Engineer: The target is the UPF0042 nucleotide-binding protein from Actinomycetes, possibly one domain of it: MIRLISFGYLHSTPPLADRVEDVRAKLRDPARARNVLDLDGYHPRVQEIVRTTPGAEELLGELERYALSRSTATLAIGCAGGKHRACALIELLAGRLKARGRDVEVEHRHAHLPRVLKDS

The starting nanobody, numbered sequentially along its chain: QVQLVESGGGSVQAGGSLRLSCAASGYTSSISTIGWFRQAPGKEREGVAALDTSTGTTYYADSVKGRFTVSLDNAKNTVYLQMNSLKPEDTALYYCAALMLIGSSPYYKSNELYWGQGTQVTVSA

Backbone model:
């Protein structure tokens, strides 16, 4: 079983995980293409934009290799809000691990946790 | 490498207080987050409190909010857990844990988790 967690540093400290990846200001914000600001990391356009940013493929490859070398692991990725970069990267990584036949559990902590506003 | 050594555990009656210490040595400048977990017999390990070393932001499990306080003494590289109003439910093996920065990517920061050996806290009714 591989557990994958996305979170936002604005909402909490990192969850407990074997690896925690901090992708805040180091990975470029994909919302620079303004037509995706209203989307989240579940959306294929956000995922493709994030996948093509510098460092993203390297990170995904490293985490895939790490997860495949272990019977169990918990991996977390955090960005500022937990809505775009972290969520997208976790979805992409989950897809890669499932394609390799791994059991994967996904937890997106902050994509919509306070559903106070309609546009979160 | 970082080494984490807990101390301050022991037995206390309900309503009492204890202060746990976790002394960090080695590559302590690479610690990004440090905090406390606990594990009661037959239960899974759970997070108790944590501190982000760069911002000072703290986090607490709901079950300990208002009773426990985490703090850092930078001069001694020591994190503390002040435990007040202790309950029998707080009985557990308490672990210090640290997230250590690894690698040198210009695009993201990778962290790996390190554990102390644990210190026992027992709270009698």
């Amino acid at each position: 079983m591989i557990r994958l967690i996305s979170f936002g540093y604005l909402h909490s400290t990192p969850p407990l995980a074997d690896r925690v990846e901090d992708v805040r200001a180091k990975l470029r914000d994909p919302a620079r293409a303004r037509n995706v600001l209203d989307l989240d990391g579940y959306h294929p356009r956000v995922q493709e934009i994030v996948r093509t940013t510098p460092g993203a493929e390297e990170l995904l490859g490293e985490l895939e290799r790490y997860a495949l070398s272990r019977s169990t692991a918990t991996l977390a990725i955090g960005c500022a809000g937990g809505k775009h970069r972290a969520c997208a990267l976790i979805e992409l990584l989950a897809g890669r691990l499932k394609a390799r036949g791994r059991d994967v559990e996904v937890e997106h902590r902050h994509a919509h946790l306070p559903r106070v506003l309609k546009d979160s | 490498q970082v080494q984490l050594v807990e101390s301050g555990g022991g037995s206390v009656q309900a309503g009492g207080s204890l202060r746990l210490s976790c002394a960090a040595s080695g590559y302590t400048s690479s610690i990004s987050t440090i905090g406390w977990f606990r594990q009661a017999p037959g239960k899974e390990r759970e997070g108790v409190a944590a501190l982000d070393t760069s911002t000072g932001t703290t986090y607490y499990a709901d079950s300990v909010k208002g009773r426990f306080t985490v703090s850092l003494d930078n001069a001694k590289n020591t994190v503390y857990l002040q435990m007040n109003s202790l309950k029998p439910e707080d009985t557990a093996l308490y672990y210090c844990a640290a997230l250590m920065l690894i690698g040198s990517s210009p695009y993201y920061k990778s962290n790996e988790l390190y554990w102390g050996q644990g210190t026992q806290v027992t709270v009698s009714a």

Analyst: Every structure and outcome here comes from computational prediction rather than measurement.

Engineer: The first round is A50G+L99G+S105T+S110M. Binder L99 rests against target P14 and V20, S110 hydrogen-bonds to target E21, A50 grazes target T13, and S105 has no steady partner. What happens?

Analyst: Predicted binding is far weaker, with no reliable placement on the target. Losing the leucine's packing or the serine's hydrogen bond could matter, but the four edits cannot be separated.

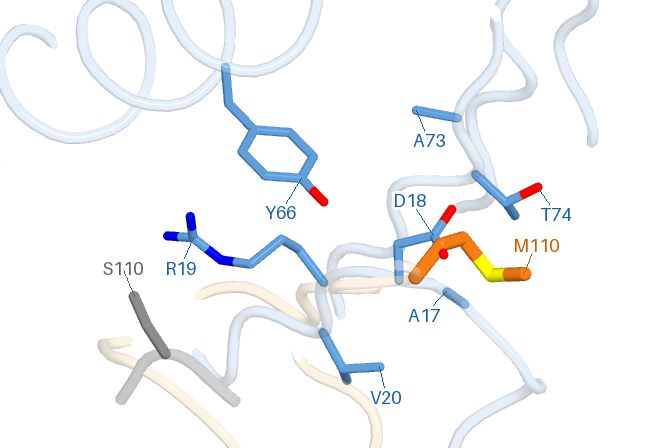
S110M on the earlier pose near target D18, R19 and V20, with the old side chain gray, the new one orange and target residues blue. The close-ups each come from a single predicted structure, whose polar contacts are dashed; the description keeps to bonds found in a majority of the models.

Engineer: What about S110I alone, replacing the serine bonded to target E21?

Analyst: That is expected to reduce affinity sharply, and no dependable pose emerges. Isoleucine has no hydroxyl for the carboxylate and adds branched bulk, so this spot probably suits a small hydrogen-bond donor.

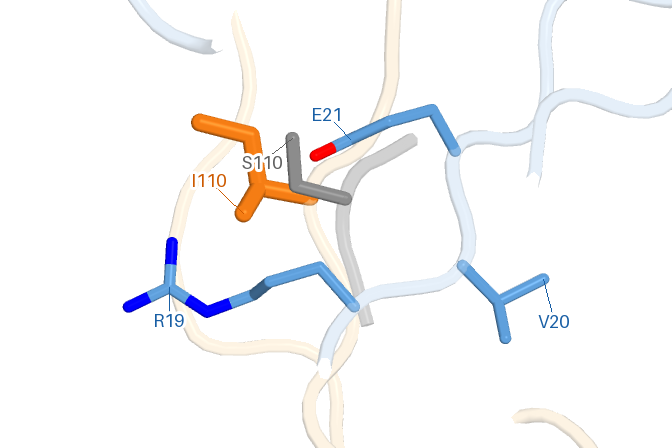
S110I beside target R19, V20 and E21.

Engineer: Next is D52Q+Y107T+S110E+N111Y. Binder Y107 lies against target P54 and G55, S110 bonds to target E21, and N111 touches target V20 and hydrogen-bonds to its backbone. D52 has no consistent contact.

Analyst: It ranks far worse, and its position is uncertain. A glutamate facing target E21 may be repelled, though any of the other edits could contribute.

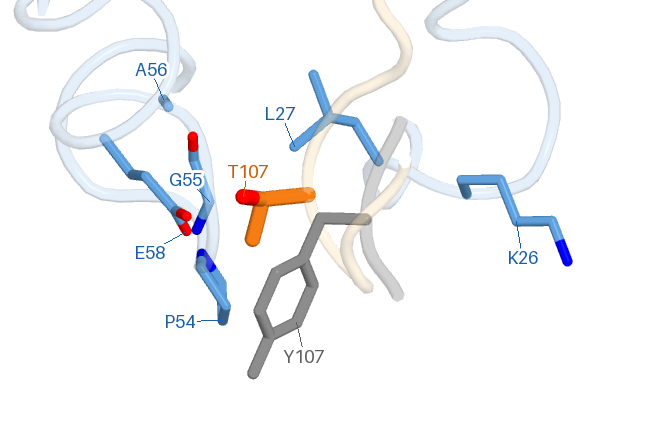
Y107T on the earlier pose, near target P54, G55 and A56.

Engineer: And L113D? The binder's leucine makes a backbone-to-backbone hydrogen bond with target D18.

Analyst: The modelled interaction gets much weaker, leaving no trustworthy pose. Aspartate could make the same backbone bond, so the likelier trouble is its negative charge near target D18, or the lost hydrophobic surface.

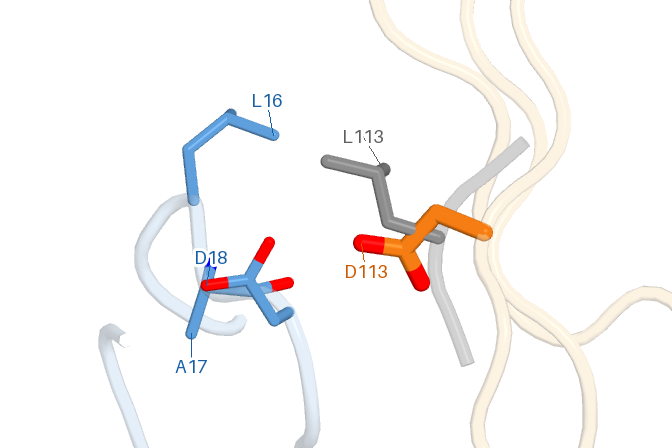
L113D on the earlier pose, near target L16, A17 and D18.

Engineer: Y107S changes only the binder tyrosine lying on target P54 and G55. How does it fare?

Analyst: It is a far poorer predicted binder and cannot be placed reliably. Proline and glycine offer a surface that a flat ring can cover, and serine is probably too small to do so.

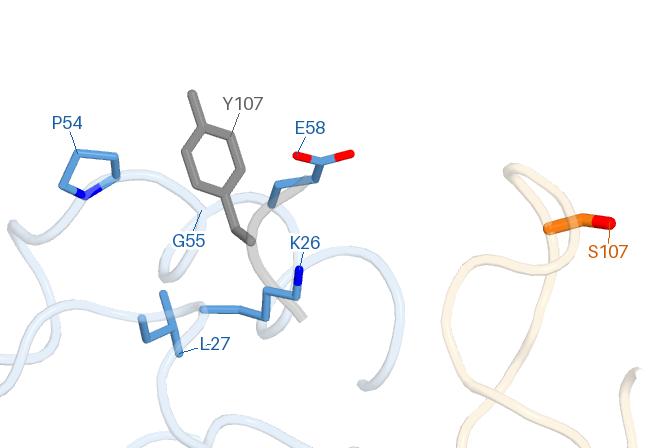
Y107S on the earlier pose, near target P54 and G55.

Engineer: L113Y returns to the binder leucine whose backbone pairs with target D18.

Analyst: Predicted binding is stronger, making this the best design so far. The tyrosine sits against target P15 and hydrogen-bonds to the backbone of P14 and P15, while binder E112 gains contact with target R19. A ring tipped with a hydroxyl seems to suit this loop, which offers both nonpolar proline rings and backbone carbonyls.

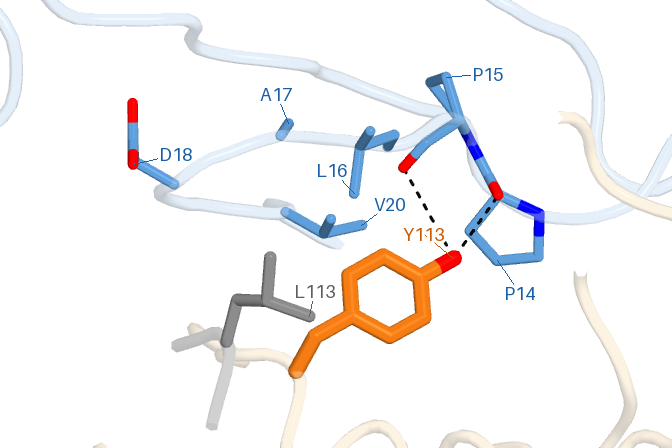
L113Y beside target P14, P15, L16 and D18.

Engineer: With Y113 carried forward, what does S30G+N111F do? Binder S30 has no steady partner, and N111 touches target V20 and bonds to its backbone.

Analyst: The ranking is about the same, so neither edit is kept. F111 retains the backbone pairing and adds contact with target D22, perhaps offsetting the lost side-chain hydrogen bond. Binder Y113 also loses its bond to target P15.

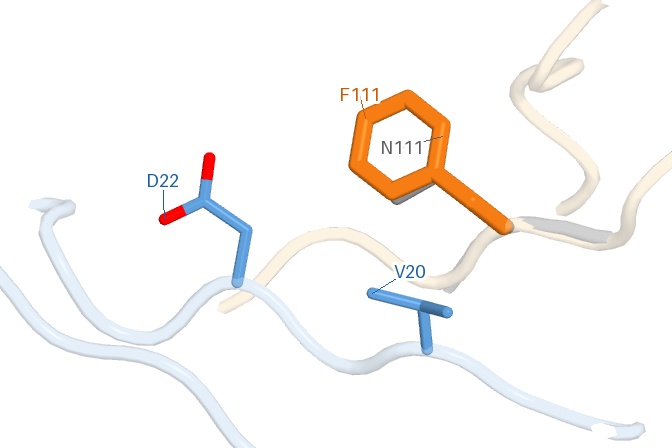
N111F beside target V20 and D22.

Engineer: What about S105Y, at a binder serine with no consistent target contact?

Analyst: It ranks far worse, with no dependable pose. The serine's contacts don't explain this; a rigid ring might disturb the shape of the binder's CDR3 loop.

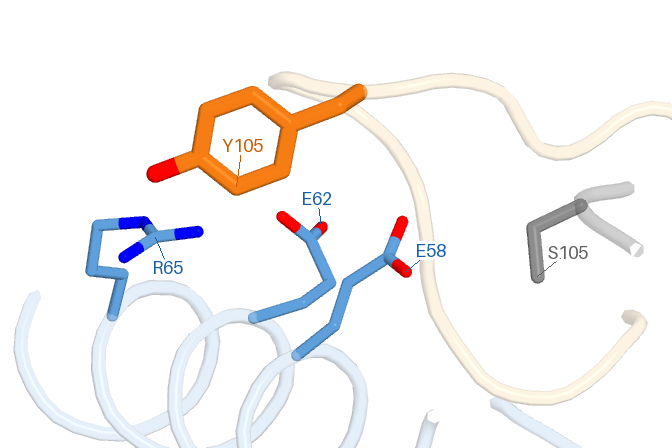
S105Y on the earlier pose, near target E58, E62 and R65.

Engineer: Now E112P+Y113I. Binder E112 touches target R19, and Y113 engages target P14 and P15.

Analyst: The pair is expected to reduce affinity greatly, and the binder's placement becomes unclear. Isoleucine cannot make the tyrosine's side-chain hydrogen bonds, and proline may distort the backbone beside binder N111. Either could be responsible.

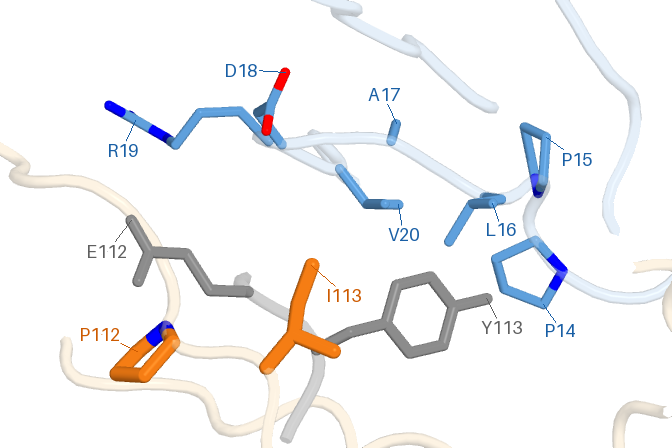
E112P+Y113I on the earlier pose, near target P14, P15 and R19.

Engineer: How about D52S+S110N? Binder D52 now forms a salt bridge with target R24, and S110 still bonds to target E21.

Analyst: Predicted binding is much weaker, without a reliable pose. Serine cannot keep the salt bridge, and asparagine, though polar, may be too large at 110. Their shares are unknown.

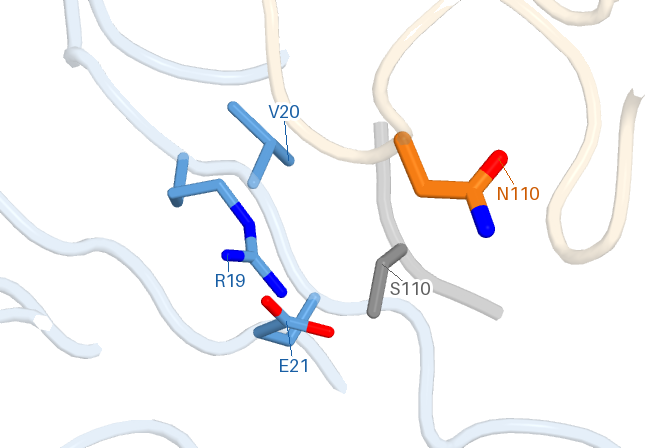
S110N on the earlier pose, near target R19, V20 and E21.

Engineer: Next comes Y59M+I102E. Binder Y59 hydrogen-bonds to the backbone of target Y9 and touches target S12 and T13, while I102 leans on target R19.

Analyst: The modelled interaction gets stronger, and both edits join the best design so far. M59 gives up the hydrogen bond but lies along target S12, T13 and P14, and E102 forms a salt bridge with target R19. Binder Y113 trades its bond to target P15 for contact with V20. Flexible packing, charge pairing or both may account for the gain.

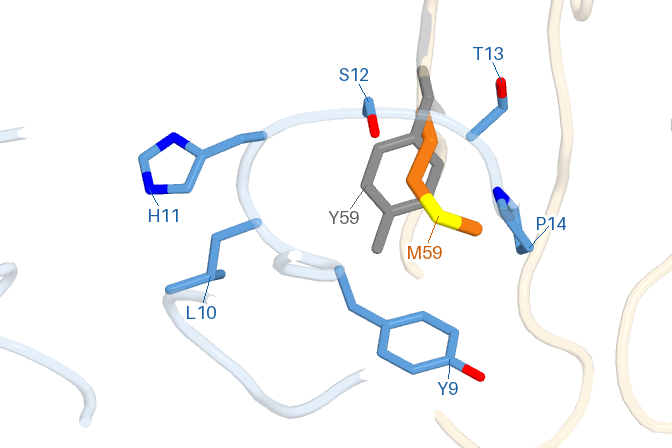
Y59M beside target Y9, S12, T13 and P14.

Engineer: Then M59Y+N111F, replacing the methionine along target S12 to P14 and the asparagine bonded to target V20?

Analyst: That is a poorer predicted binder. Y59 regains the bond to target Y9 but misses P14, and F111 keeps the backbone pairing while touching target D22. Binder T33, Y107 and Y113 lose contact with target P14, A56 and V20, respectively. Since N111F was in a neutral pair earlier, suspicion falls on M59Y, though it is not isolated.

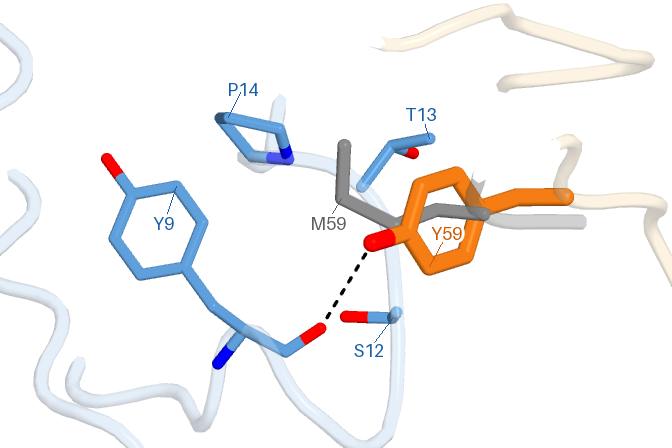
M59Y beside target Y9, S12, T13 and P14.

Engineer: What of S32G+T55I+E102I+N111F? Binder S32 and T55 have no steady partners, E102 pairs with target R19, and N111 bonds to target V20.

Analyst: This set is expected to enhance affinity and becomes the best design so far. I102 touches target R19 without a salt bridge, F111 keeps the backbone pairing and meets target D22, I55 grazes target R24, and G32 stays unengaged. Binder S54 gains a hydrogen bond to target R24, and Y113 shifts from target V20 back to P15. No single edit earns the credit, but the salt bridge at 102 appears dispensable.

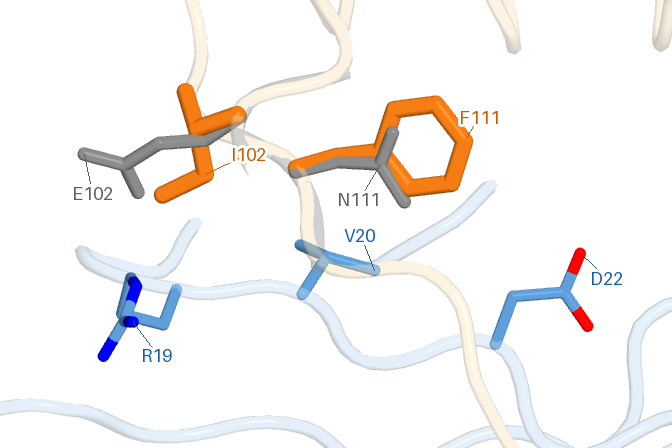
E102I+N111F beside target R19, V20 and D22.

Engineer: On that design, S110D replaces the serine bonded to target E21. What follows?

Analyst: It ranks far worse. D110 forms a salt bridge with target R19 but presses against the like-charged target E21, and binder Y107 loses target T53, A56 and L59. Repulsion and the missing hydrogen bond probably outweigh the new pairing.

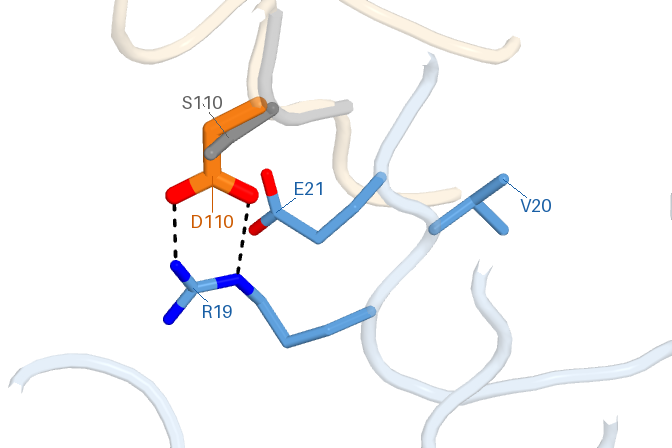
S110D beside target R19, V20 and E21.

Engineer: And L99S+S105G? Binder L99 sits against target P14 and V20, while S105 now brushes target E58.

Analyst: The modelled interaction gets far weaker. Neither new residue holds a contact, and binder Y107 loses target G55, A56 and L59, although binder R45 and Y113 pick up target L16 and V20, respectively. Removing leucine from a hydrophobic patch is a plausible cause, but glycine may also loosen the loop.

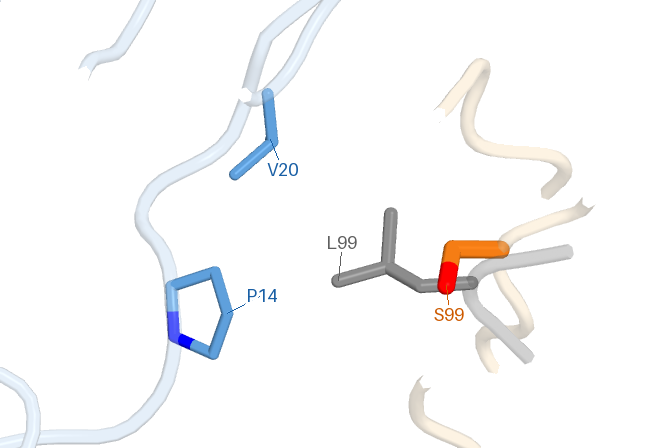
L99S beside target P14 and V20.

Engineer: The next round is S30G+T33I+M59Y+P106D. Binder T33 touches target P14, M59 spans target S12 to P14, P106 skims target A25, and S30 has no regular contact.

Analyst: Predicted binding is much weaker. I33, D106 and G30 resemble their predecessors in contacts, but Y59 reaches only target T13. Binder Y107 trades target T53, A56 and L59 for P54, and Y108 gains target V23. Reduced packing at 59 or a loop reshaped without proline could explain it.

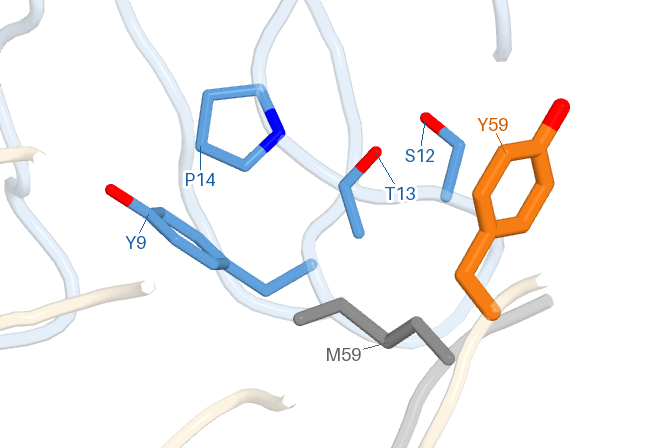
M59Y with target Y9, S12, T13 and P14.

Engineer: How does S54E+S105T+P106S+Y113Q do? Binder S54 bonds to target R24, and S105 and P106 lightly touch target E58 and A25. Binder Y113 bonds to target P14 and P15 and rests on P15 and L16.

Analyst: It ranks worse. E54 lands near the like-charged target D22, and Q113 leaves the prolines for target D18, while T105 and S106 remain marginal. Binder F111 and E112 lose their packing against target D22 and R19. Repulsion and the missing ring are both plausible causes.

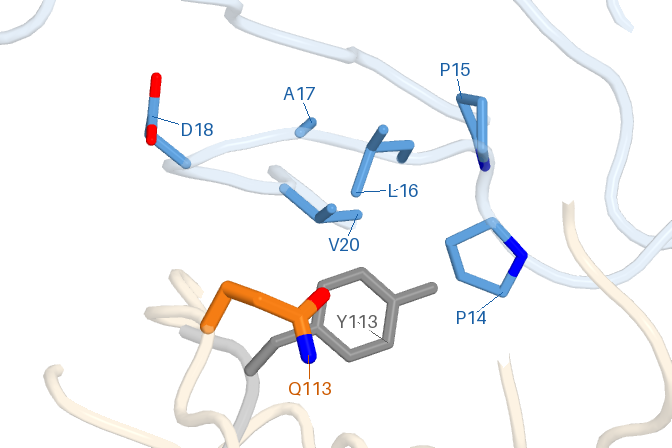
Y113Q beside target P14, P15, L16 and D18.

Engineer: And I102V+S105R, where the isoleucine leans on target R19 and the serine brushes target E58?

Analyst: Predicted binding is essentially unchanged, so the edits are not kept. R105 lies against target E58 and forms a salt bridge, but V102 scarcely reaches target R19, and binder S54 loses its bond to target R24. The gain and losses may cancel.

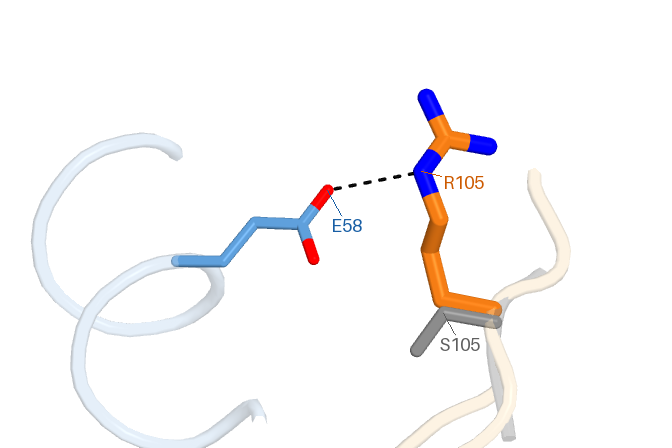
S105R beside target E58.

Engineer: Which design is best overall?

Analyst: The one from round thirteen, a far better predicted binder than the start. It carries S32G+T55I+Y59M+N111F+L113Y, with isoleucine restored at 102: QVQLVESGGGSVQAGGSLRLSCAASGYTSSIGTIGWFRQAPGKEREGVAALDTSIGTTMYADSVKGRFTVSLDNAKNTVYLQMNSLKPEDTALYYCAALMLIGSSPYYKSFEYYWGQGTQVTVSA

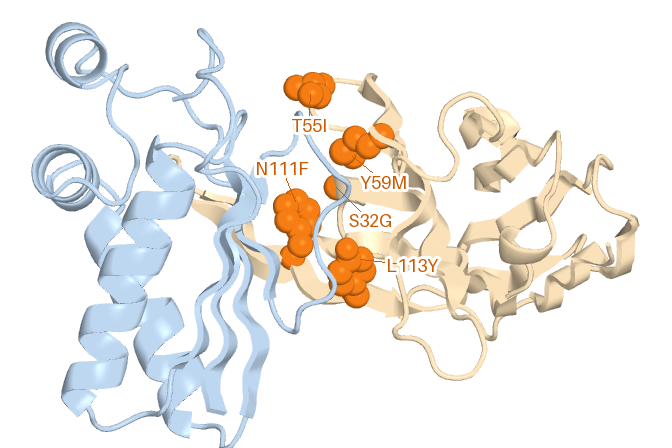
The whole final complex, with the target pale blue, the binder pale orange and side chains that differ from the start as orange spheres.

Engineer: What does this target want from a binder?

Analyst: The predictions favor a CDR3 whose backbone at 109 and 111 pairs with target D22 and V20, with a small hydroxyl-bearing serine at 110 facing target E21. They also favor tyrosine at 107, covering target V23, T53, G55, A56, L59 and L89, and at 113, where ring and hydroxyl meet the target's P14 to L16 loop. Single edits support those three side chains.

With less direct evidence, they favor hydrophobic binder L99 and M59 around target P14, and D52 and S54 as polar partners for target R24. Binder F37 and W115 on target L16, and Y108 on target E58 and L59, are part of the interface but untested. Positions 102 and 111 tolerate some variety.

The predictions argue against replacing binder S110, shrinking Y107 or putting tyrosine at 105, and probably against shrinking L99. They also disfavor acidic side chains at 110, 113 and perhaps 54, near target E21, D18 and D22.